# Side-chain changes in a minibinder for a MarR-type protein

The target is a helix-turn-helix MarR-type domain-containing protein from the Terrabacteria group. Its site consists of helical surfaces and adjoining loops, faced by the first and third helices of a 66-residue binder.

Target sequence: MSHRQPDRTEIAARLAAAVGRINRRARTDSAALGYGLVSALATIQAEGPLRPGDLSRIEVVTKPTMTRILTELEQRGFIEREADPRDGRAFMVSATPAGIAAVERARSDRTGIVAGLIADLPDDDVDSIAAALAALERIGQGERSQEAHTSGR

Starting binder: MSAEDLWDIIQFMLAIAPFFRRLDGGINSPEFKEMKEKLREFLKENGVSDEEIEEILKLFEDLVKR

This is the structural model for those sequences.
Amino acid sequence: MSHRQPDRTEIAARLAAAVGRINRRARTDSAALGYGLVSALATIQAEGPLRPGDLSRIEVVTKPTMTRILTELEQRGFIEREADPRDGRAFMVSATPAGIAAVERARSDRTGIVAGLIADLPDDDVDSIAAALAALERIGQGERSQEAHTSGR
Amino acid sequence: MSAEDLWDIIQFMLAIAPFFRRLDGGINSPEFKEMKEKLREFLKENGVSDEEIEEILKLFEDLVKR
């Protein structure tokens, strides 16, 4: 087996492909919220109240697509609308208690699926994944100053 | 067409935009123009309005310009 260190472009391509494959396997439950709905709801939970226009920019979708997402979340009781106090023509959305619970359930269900995916991996592979987790988390969170010593090196 | 289906299509556009960004001609390349026409036809066949289709294609153009 080769001991060559991959360059950053190769790492990025392989990581993107692996994340996409894992996400696809985690989407097989037809009763669960899809990634688009969970993503929007989680953003509302973390950063709300938010305007739909701000959400469409954050999620990188068109305004009509965001309107469709928010309509479904509202129909399920996961968000509620409120008037924007600075602009009476606009509304903001916030997560309901049911919406907060739905995000947590989706995260927990996804954890169970991923646990099943890694259950039969060799211990060396699991160790390698564990060693990479802190770096992967920093990529998702941007330039956060986190102590690297909290990971199990 | 469902909200999740549209979200998936936009994620696909995000994933392929770098390929078109690297082509000579960018948004004016024949490859990108062909992709837009295929996407337009697919969305129309699945009941997306002309107005919404143009917004999706504009987003795609903006992603390739970046």
């Amino acid at each position: 087996m080769s001991h060559r260190q991959p360059d950053r472009t190769e790492i990025a391509a392989r990581l993107a492909a692996a994340v996409g494959r894992i996400n696809r396997r985690a989407r097989t439950d037809s009763a669960a919220l899809g990634y688009g709905l969970v993503s929007a709801l989680a953003t509302i939970q973390a950063e709300g109240p938010l305007r739909p226009g701000d959400l469409s920019r954050i999620e990188v979708v068109t305004k009509p697509t965001m309107t469709r997402i928010l309509t479904e979340l509202e129909q399920r009781g996961f968000i509620e609308r409120e008037a924007d106090p600075r602009d009476g023509r606009a509304f903001m959305v916030s997560a309901t208690p049911a919406g907060i619970a739905a995000v947590e359930r989706a995260r927990s269900d996804r954890t169970g699926i991923v646990a099943g995916l890694i259950a039969d991996l060799p211990d060396d592979d699991v160790d390698s994944i564990a060693a990479a987790l802190a770096a992967l988390e920093r990529i998702g969170q941007g330039e956060r100053s986190q102590e690297a010593h909290t990971s199990g090196r | 067409m469902s909200a999740e289906d549209l979200w998936d299509i936009i994620q696909f556009m995000l994933a392929i935009a770098p390929f078109f960004r690297r082509l000579d001609g960018g948004i004016n390349s024949p490859e990108f123009k062909e992709m837009k026409e295929k996407l337009r036809e697919f969305l129309k066949e699945n009941g997306v309005s002309d107005e919404e289709i143009e917004e999706i294609l504009k987003l795609f153009e903006d992603l390739v310009k970046r």

Every structure and binding outcome here comes from computation, with no experimental measurement. Each variant changes the best design so far and is compared with it.

## Helix 2 and the surface around target Pro64

The first change, p.Met35Gln, replaces a helix 2 residue with no steady target contact. Predicted affinity is essentially unchanged. The glutamine also makes no lasting contact, which probably explains the indifference, and the starting design is retained.

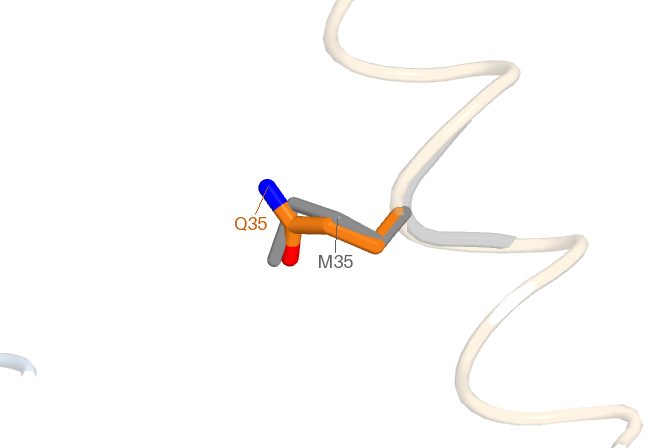
Close-up of p.Met35Gln with the old binder laid onto the new pose, old side chain gray and new orange; target residues, blue in close-ups, are too distant to appear. Throughout, dashed lines are the polar contacts of just the one model drawn; the text follows the consensus of the predictions, so the two can differ.

In helix 3, p.Glu52Pro replaces a glutamate that rests against target Pro64 and forms a salt bridge with target Arg68. The variant ranks worse, and its placement is uncertain. Proline removes the charge and lacks a backbone amide hydrogen, so it may cost both the bridge and helix stability.

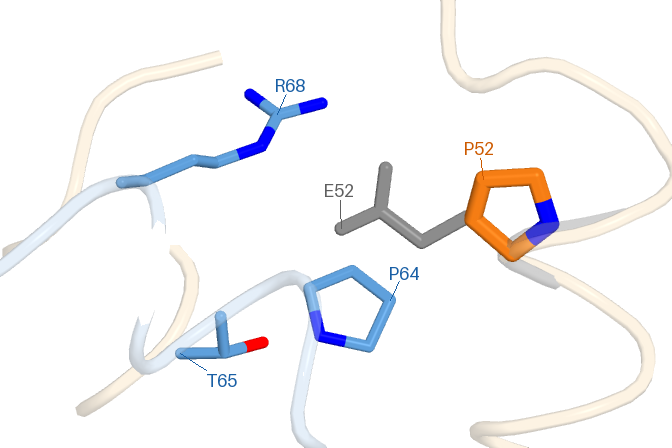
p.Glu52Pro laid onto the earlier pose, with target Pro64, Thr65 and Arg68.

The next variant combines p.Ile10Ser, p.Glu52Asp and p.Leu59Glu. Besides the Glu52 contacts, these involve Ile10 packing against target Val61 and Thr65, and Leu59 against target Val61 and Thr62. The set is predicted to impair binding. No reliable pose emerges, perhaps because serine and glutamate cover the valine poorly.

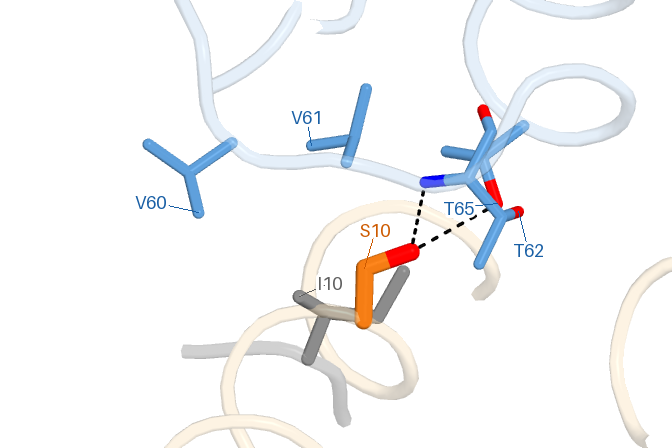
p.Ile10Ser with target Val60, Val61, Thr62 and Thr65.

## Helix 1, from target Arg27 to Arg68

Binder Glu4 touches target Gly34 and hydrogen-bonds to the backbone of target Tyr35 and Gly36. One variant joins p.Glu4Asp to p.Phe19Tyr, p.Leu39Ser and p.Glu41Arg, at positions without steady contacts. Predicted affinity rises sharply, and all four are carried forward.

Asp4 bonds to the backbone of target Gly34, Gly36 and Leu37. A short carboxylate plausibly suits the exposed amides at the start of this target helix. Binder Tyr19 reaches target Thr9, binder Asp5 pairs with target Arg27, and binder Gln11 bonds to the backbone of target Glu59 and Val60. The other two new residues make no steady contact, and no single change can be credited.

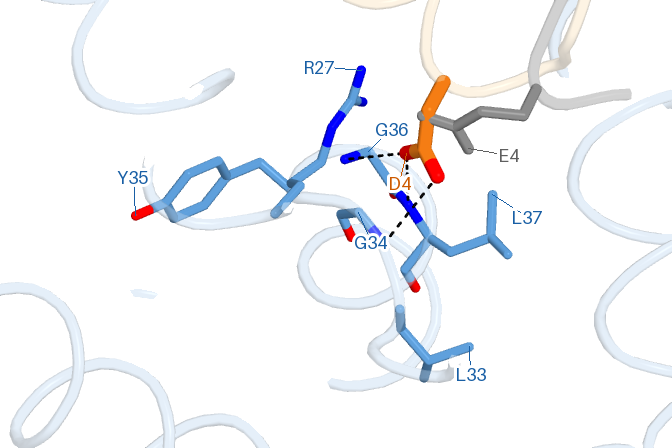
p.Glu4Asp with target Arg27 and the stretch from Leu33 to Leu37.

The changes p.Leu6His, p.Phe12Trp and p.Leu59Trp replace residues lying against target Arg68, Ala16, and Val61 and Thr62, respectively. This variant ranks far worse and cannot be placed with confidence. The larger rings may crowd the interface.

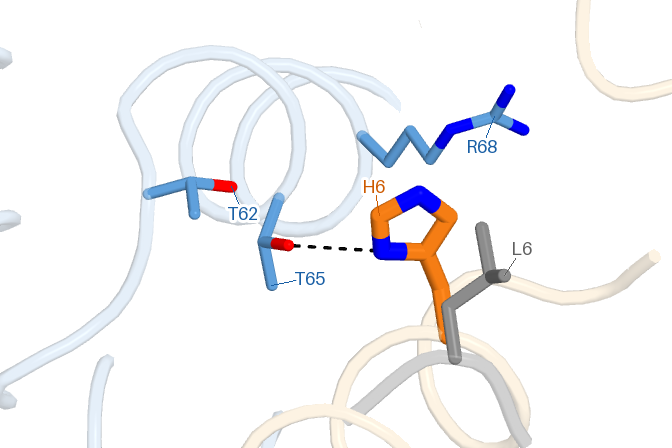
p.Leu6His with target Thr62, Thr65 and Arg68.

Next, p.Asp8Glu lengthens the salt-bridge partner of target Arg27, alongside p.Met35Gln and p.Lys65Arg, both away from the target. The combination is predicted to improve binding and is kept. Glu8 retains the bridge, the other two still lack steady contacts, and binder Phe12 and Tyr19 lose theirs. Glutamate's reach or greater helix propensity may help, but the contacts do not explain the gain.

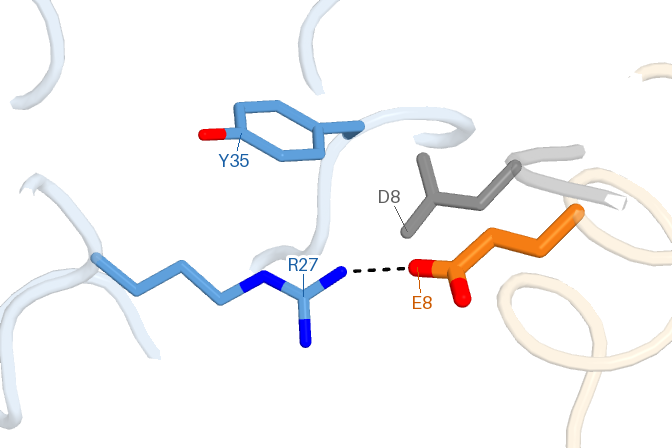
p.Asp8Glu with target Arg27 and Tyr35.

Binder Ala3 sits against target Arg68 and Ile69, Gln11 bonds to the target backbone at Glu59 and Val60, and Leu14 touches target Val60. With p.Ala3Met, p.Gln11His and p.Leu14Trp, predicted affinity falls steeply. The pose is unresolved; methionine and tryptophan may need more room than is available.

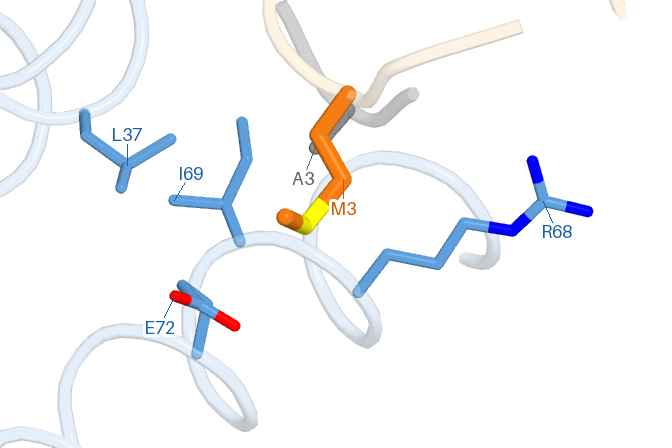
p.Ala3Met with target Leu37, Arg68, Ile69 and Glu72.

## The target's Val60–Thr65 segment and its neighbors

The change p.Ile10Ala shortens the side chain facing target Val61 and Thr65. It comes with p.Met1Leu, where methionine grazes target Arg68, and p.Ala17Thr, at a position without steady contact. The variant ranks worse. Ala10 reaches only target Val61, and binder Gln11 loses its bond to target Val60. New contacts from binder Leu6, Trp7 and Leu63 apparently fail to compensate.

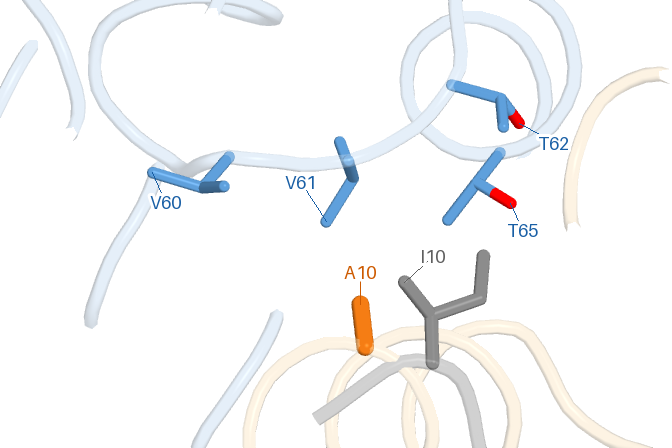
p.Ile10Ala with target Val60, Val61, Thr62 and Thr65.

Another variant carries p.Leu14Gln, p.Glu52Gln, p.Glu55Asp and p.Leu59Ala. The leucines cover target Val60 to Thr62, both glutamates touch target Pro64, and Glu52 pairs with target Arg68. Predicted affinity drops substantially, with no dependable pose. Losing nonpolar cover and a charge pair together is a likely cause.

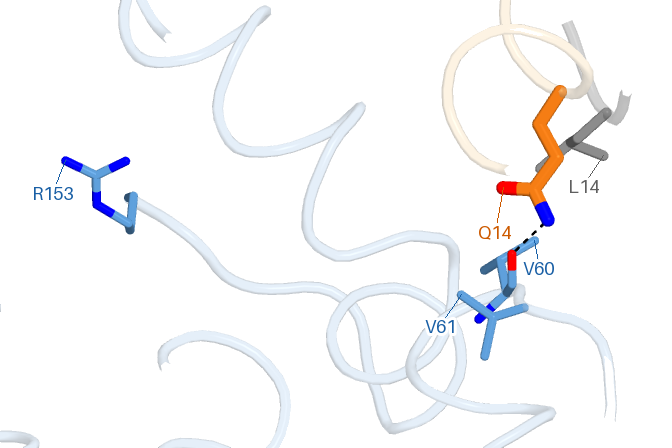
p.Leu14Gln with target Val60, Val61 and Arg153.

Within helix 1, p.Ala3Val, p.Ile10Leu and p.Leu14Val alter the packing against target Arg68 and Ile69, Val61 and Thr65, and Val60, while p.Asp4Glu lengthens the backbone-binding acid. Together they are predicted to impair binding. The nonpolar residues keep their partners, but Glu4 bonds to target Tyr35 and Gly36, giving up the bonds to Gly34 and Leu37. Binder Leu59 also leaves target Thr62, and binder Arg22 approaches the like-charged target Arg8. These shifts may outweigh the restored Phe12 and Tyr19 contacts on the binder.

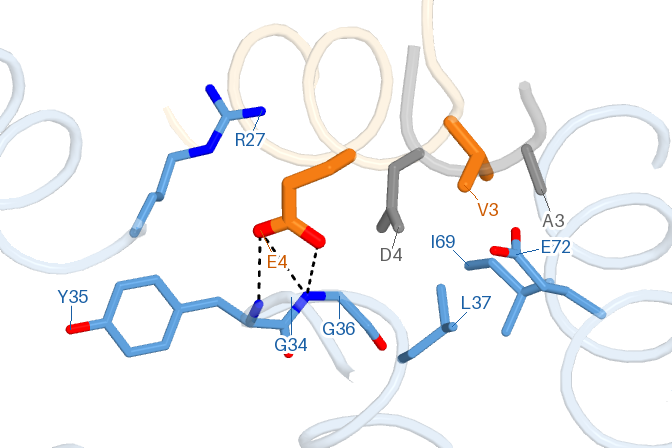
p.Asp4Glu and p.Ala3Val with target Arg27, Gly34 to Leu37, Ile69 and Glu72.

Binder Trp7 lies against target Tyr35, Gly36, Ser39, Val61 and Ile69. The change p.Trp7Met is combined with p.Leu14Pro and p.Leu63Lys, whose leucines touch or graze target Val60, and p.Glu52Gln, at the partner of target Arg68. The variant ranks much worse and has no trustworthy placement. Loss of the broad ring or a proline within helix 1 could each contribute.

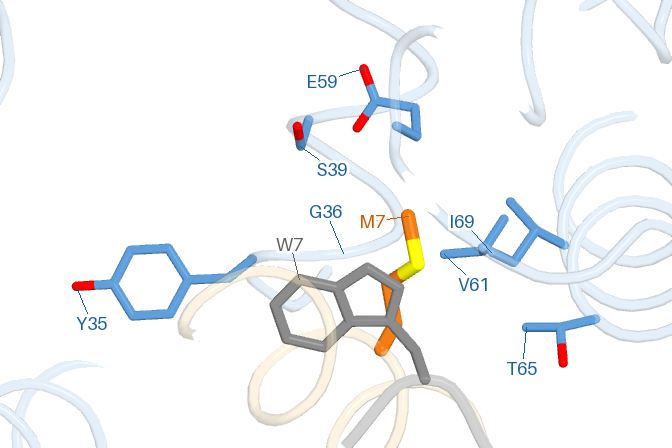
p.Trp7Met with target Tyr35, Gly36, Ser39, Val61 and Ile69.

On its own, p.Ile10Gln puts an amide where isoleucine packs against target Val61 and Thr65. Predicted affinity rises, and this becomes the best design so far. Gln10 preserves both contacts and adds hydrogen bonds to target Thr65 and the Thr62 backbone. Binder Trp7 also bonds to target Glu59, and binder Leu59 reaches target Val60. Glutamine appears to combine length with polarity, whereas serine, alanine and leucine each lack at least one.

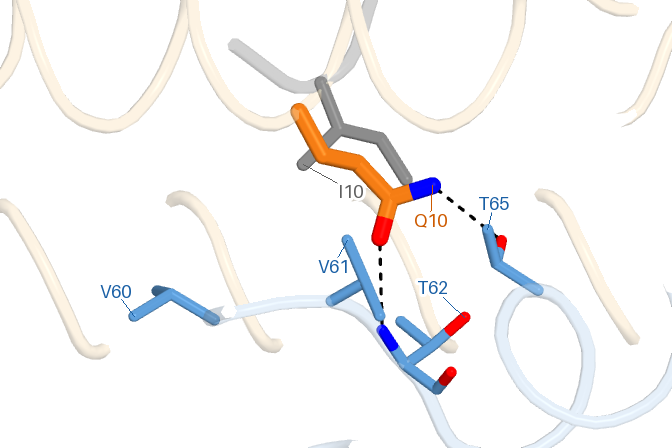
p.Ile10Gln with target Val60, Val61, Thr62 and Thr65.

The changes p.Glu8Gly and p.Glu52Lys replace the partners of target Arg27 and Arg68. They accompany p.Ile56Ser, where isoleucine brushes target Thr62 and Thr65, and p.Leu63Lys, where leucine meets target Val60. The set is predicted to impair binding severely, and no clear pose remains. Both acids are gone, and Lys52 would probably repel the nearby arginine.

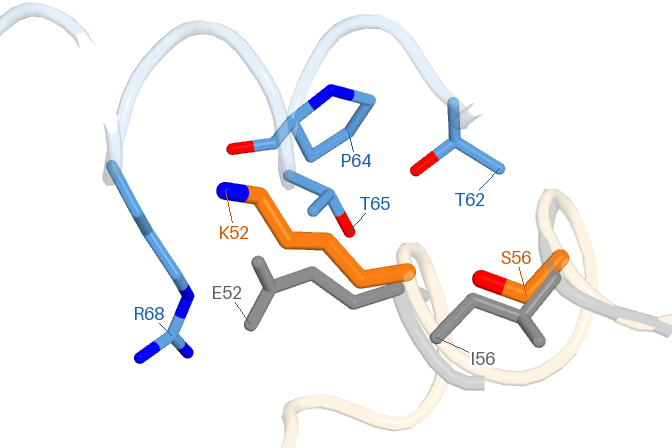
p.Glu52Lys and p.Ile56Ser laid onto the earlier pose, with target Thr62, Pro64, Thr65 and Arg68.

## Contacts across helices 1 and 3

The change p.Trp7Phe replaces the ring that packs broadly and bonds to target Glu59. With it come p.Glu55Gln, beside target Pro64, and p.Leu59Tyr, over target Val60 to Thr62. This variant ranks worse. Phe7 keeps the packing but has no hydrogen-bond donor in its ring, and Gln55 only skims the target. These losses may exceed the benefit of new backbone bonds from binder Tyr59 to target Val60 and binder Asp4 to target Tyr35.

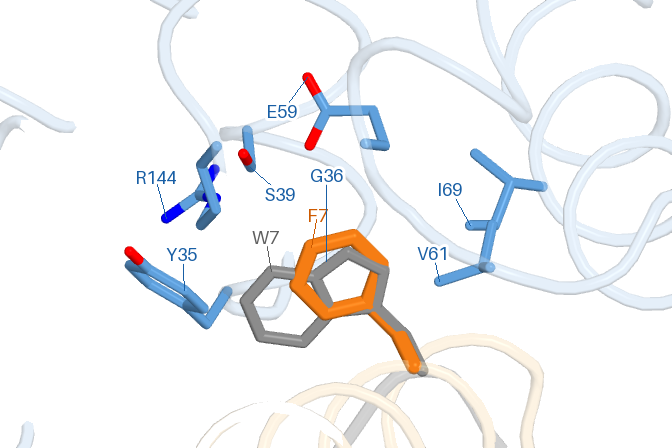
p.Trp7Phe with target Tyr35, Gly36, Ser39, Glu59, Val61 and Ile69.

Three residues touching target Arg68 are replaced by p.Ala3Pro, p.Leu6Phe and p.Glu52Asp, while p.Leu59Val shortens the cover over target Val60 to Thr62. Predicted affinity falls markedly. Pro3 keeps its contacts, and Phe6 adds target Thr65. Asp52 holds the salt bridge but loses target Pro64, and Val59 retains only target Thr62, suggesting that helix 3 needs longer side chains.

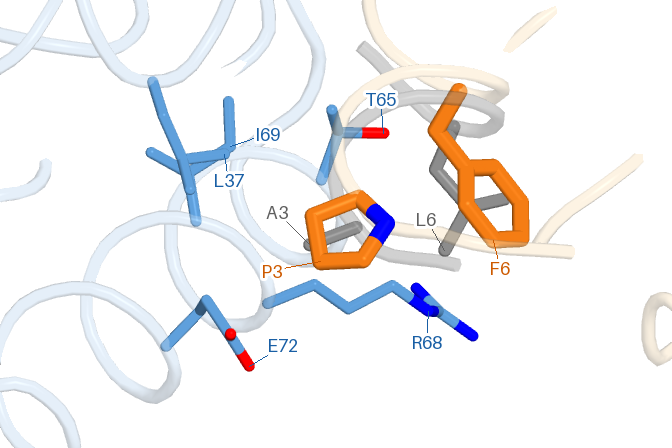
p.Ala3Pro and p.Leu6Phe with target Leu37, Thr65, Arg68, Ile69 and Glu72.

The changes p.Asp4Thr, p.Glu8Ala, p.Gln11Arg and p.Glu52Trp replace residues bonded, respectively, to the target's Gly34–Leu37 backbone, Arg27, Glu59 backbone and Arg68. The variant ranks far worse. Arg11 preserves its bond and Trp52 still packs, but Thr4 makes no hydrogen bonds and both salt bridges disappear. The removal of three carboxylates is the likely reason.

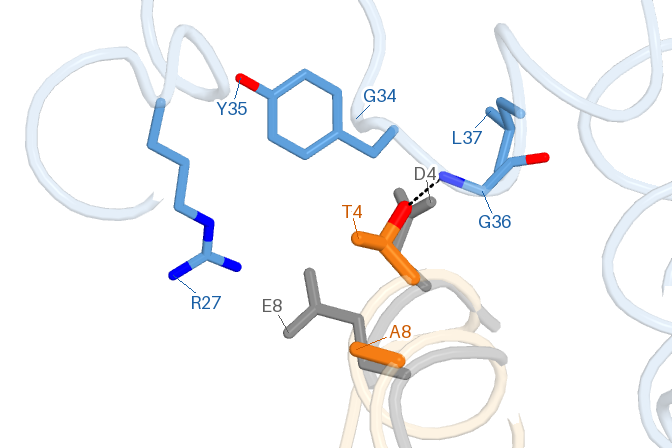
p.Asp4Thr and p.Glu8Ala with target Arg27 and Gly34 to Leu37.

With p.Leu6Arg, p.Glu55Ser and p.Leu59Thr, the replaced residues lie against target Arg68, Pro64, and Val60 to Thr62, respectively. A large loss of affinity is predicted, and the binder's position is uncertain. Arginine facing arginine may repel, while the smaller side chains probably pack less well.

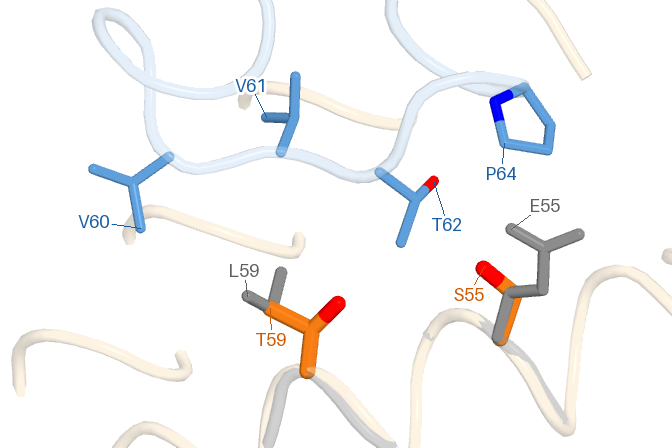
p.Leu59Thr and p.Glu55Ser laid onto the earlier pose, with target Val60, Val61, Thr62 and Pro64.

## The assembled interface

The best design overall carries p.Glu4Asp, p.Asp8Glu, p.Ile10Gln, p.Phe19Tyr, p.Met35Gln, p.Leu39Ser, p.Glu41Arg and p.Lys65Arg. It ranks far better than the start, and its interface is predicted with confidence.

Final binder: MSADDLWEIQQFMLAIAPYFRRLDGGINSPEFKEQKEKSRRFLKENGVSDEEIEEILKLFEDLVRR

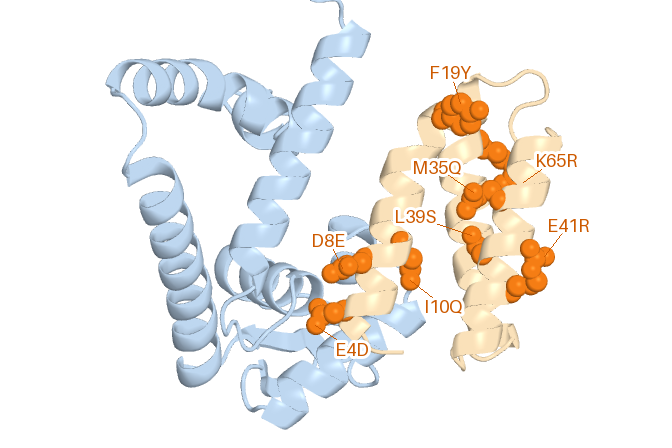
The final complex, target pale blue and binder pale orange, with side chains that differ from the start as orange spheres.

The predictions favor three acids on the binder: Asp4 at the target's Gly34–Leu37 backbone, Glu8 opposite target Arg27, and Glu52 beside target Pro64 and Arg68. Between them, binder Trp7 supplies broad packing and a hydrogen bond, Gln10 engages target Thr62 and Thr65, and Gln11 bonds to the target's Glu59 backbone. Binder leucines 14, 59 and 63 cover the target's Val60–Thr62 loop, Ala3 and Leu6 lie against target Arg68, and Glu55 meets target Pro64.

Of these preferences, only glutamine over isoleucine at position 10 and glutamate over proline at 52 rest on single changes. More tentatively, the predictions favor avoiding lost acids, positive charge near target Arg68, extra bulk at binder positions 3 and 6, prolines within the contacting helices, and small or charged replacements for the leucines.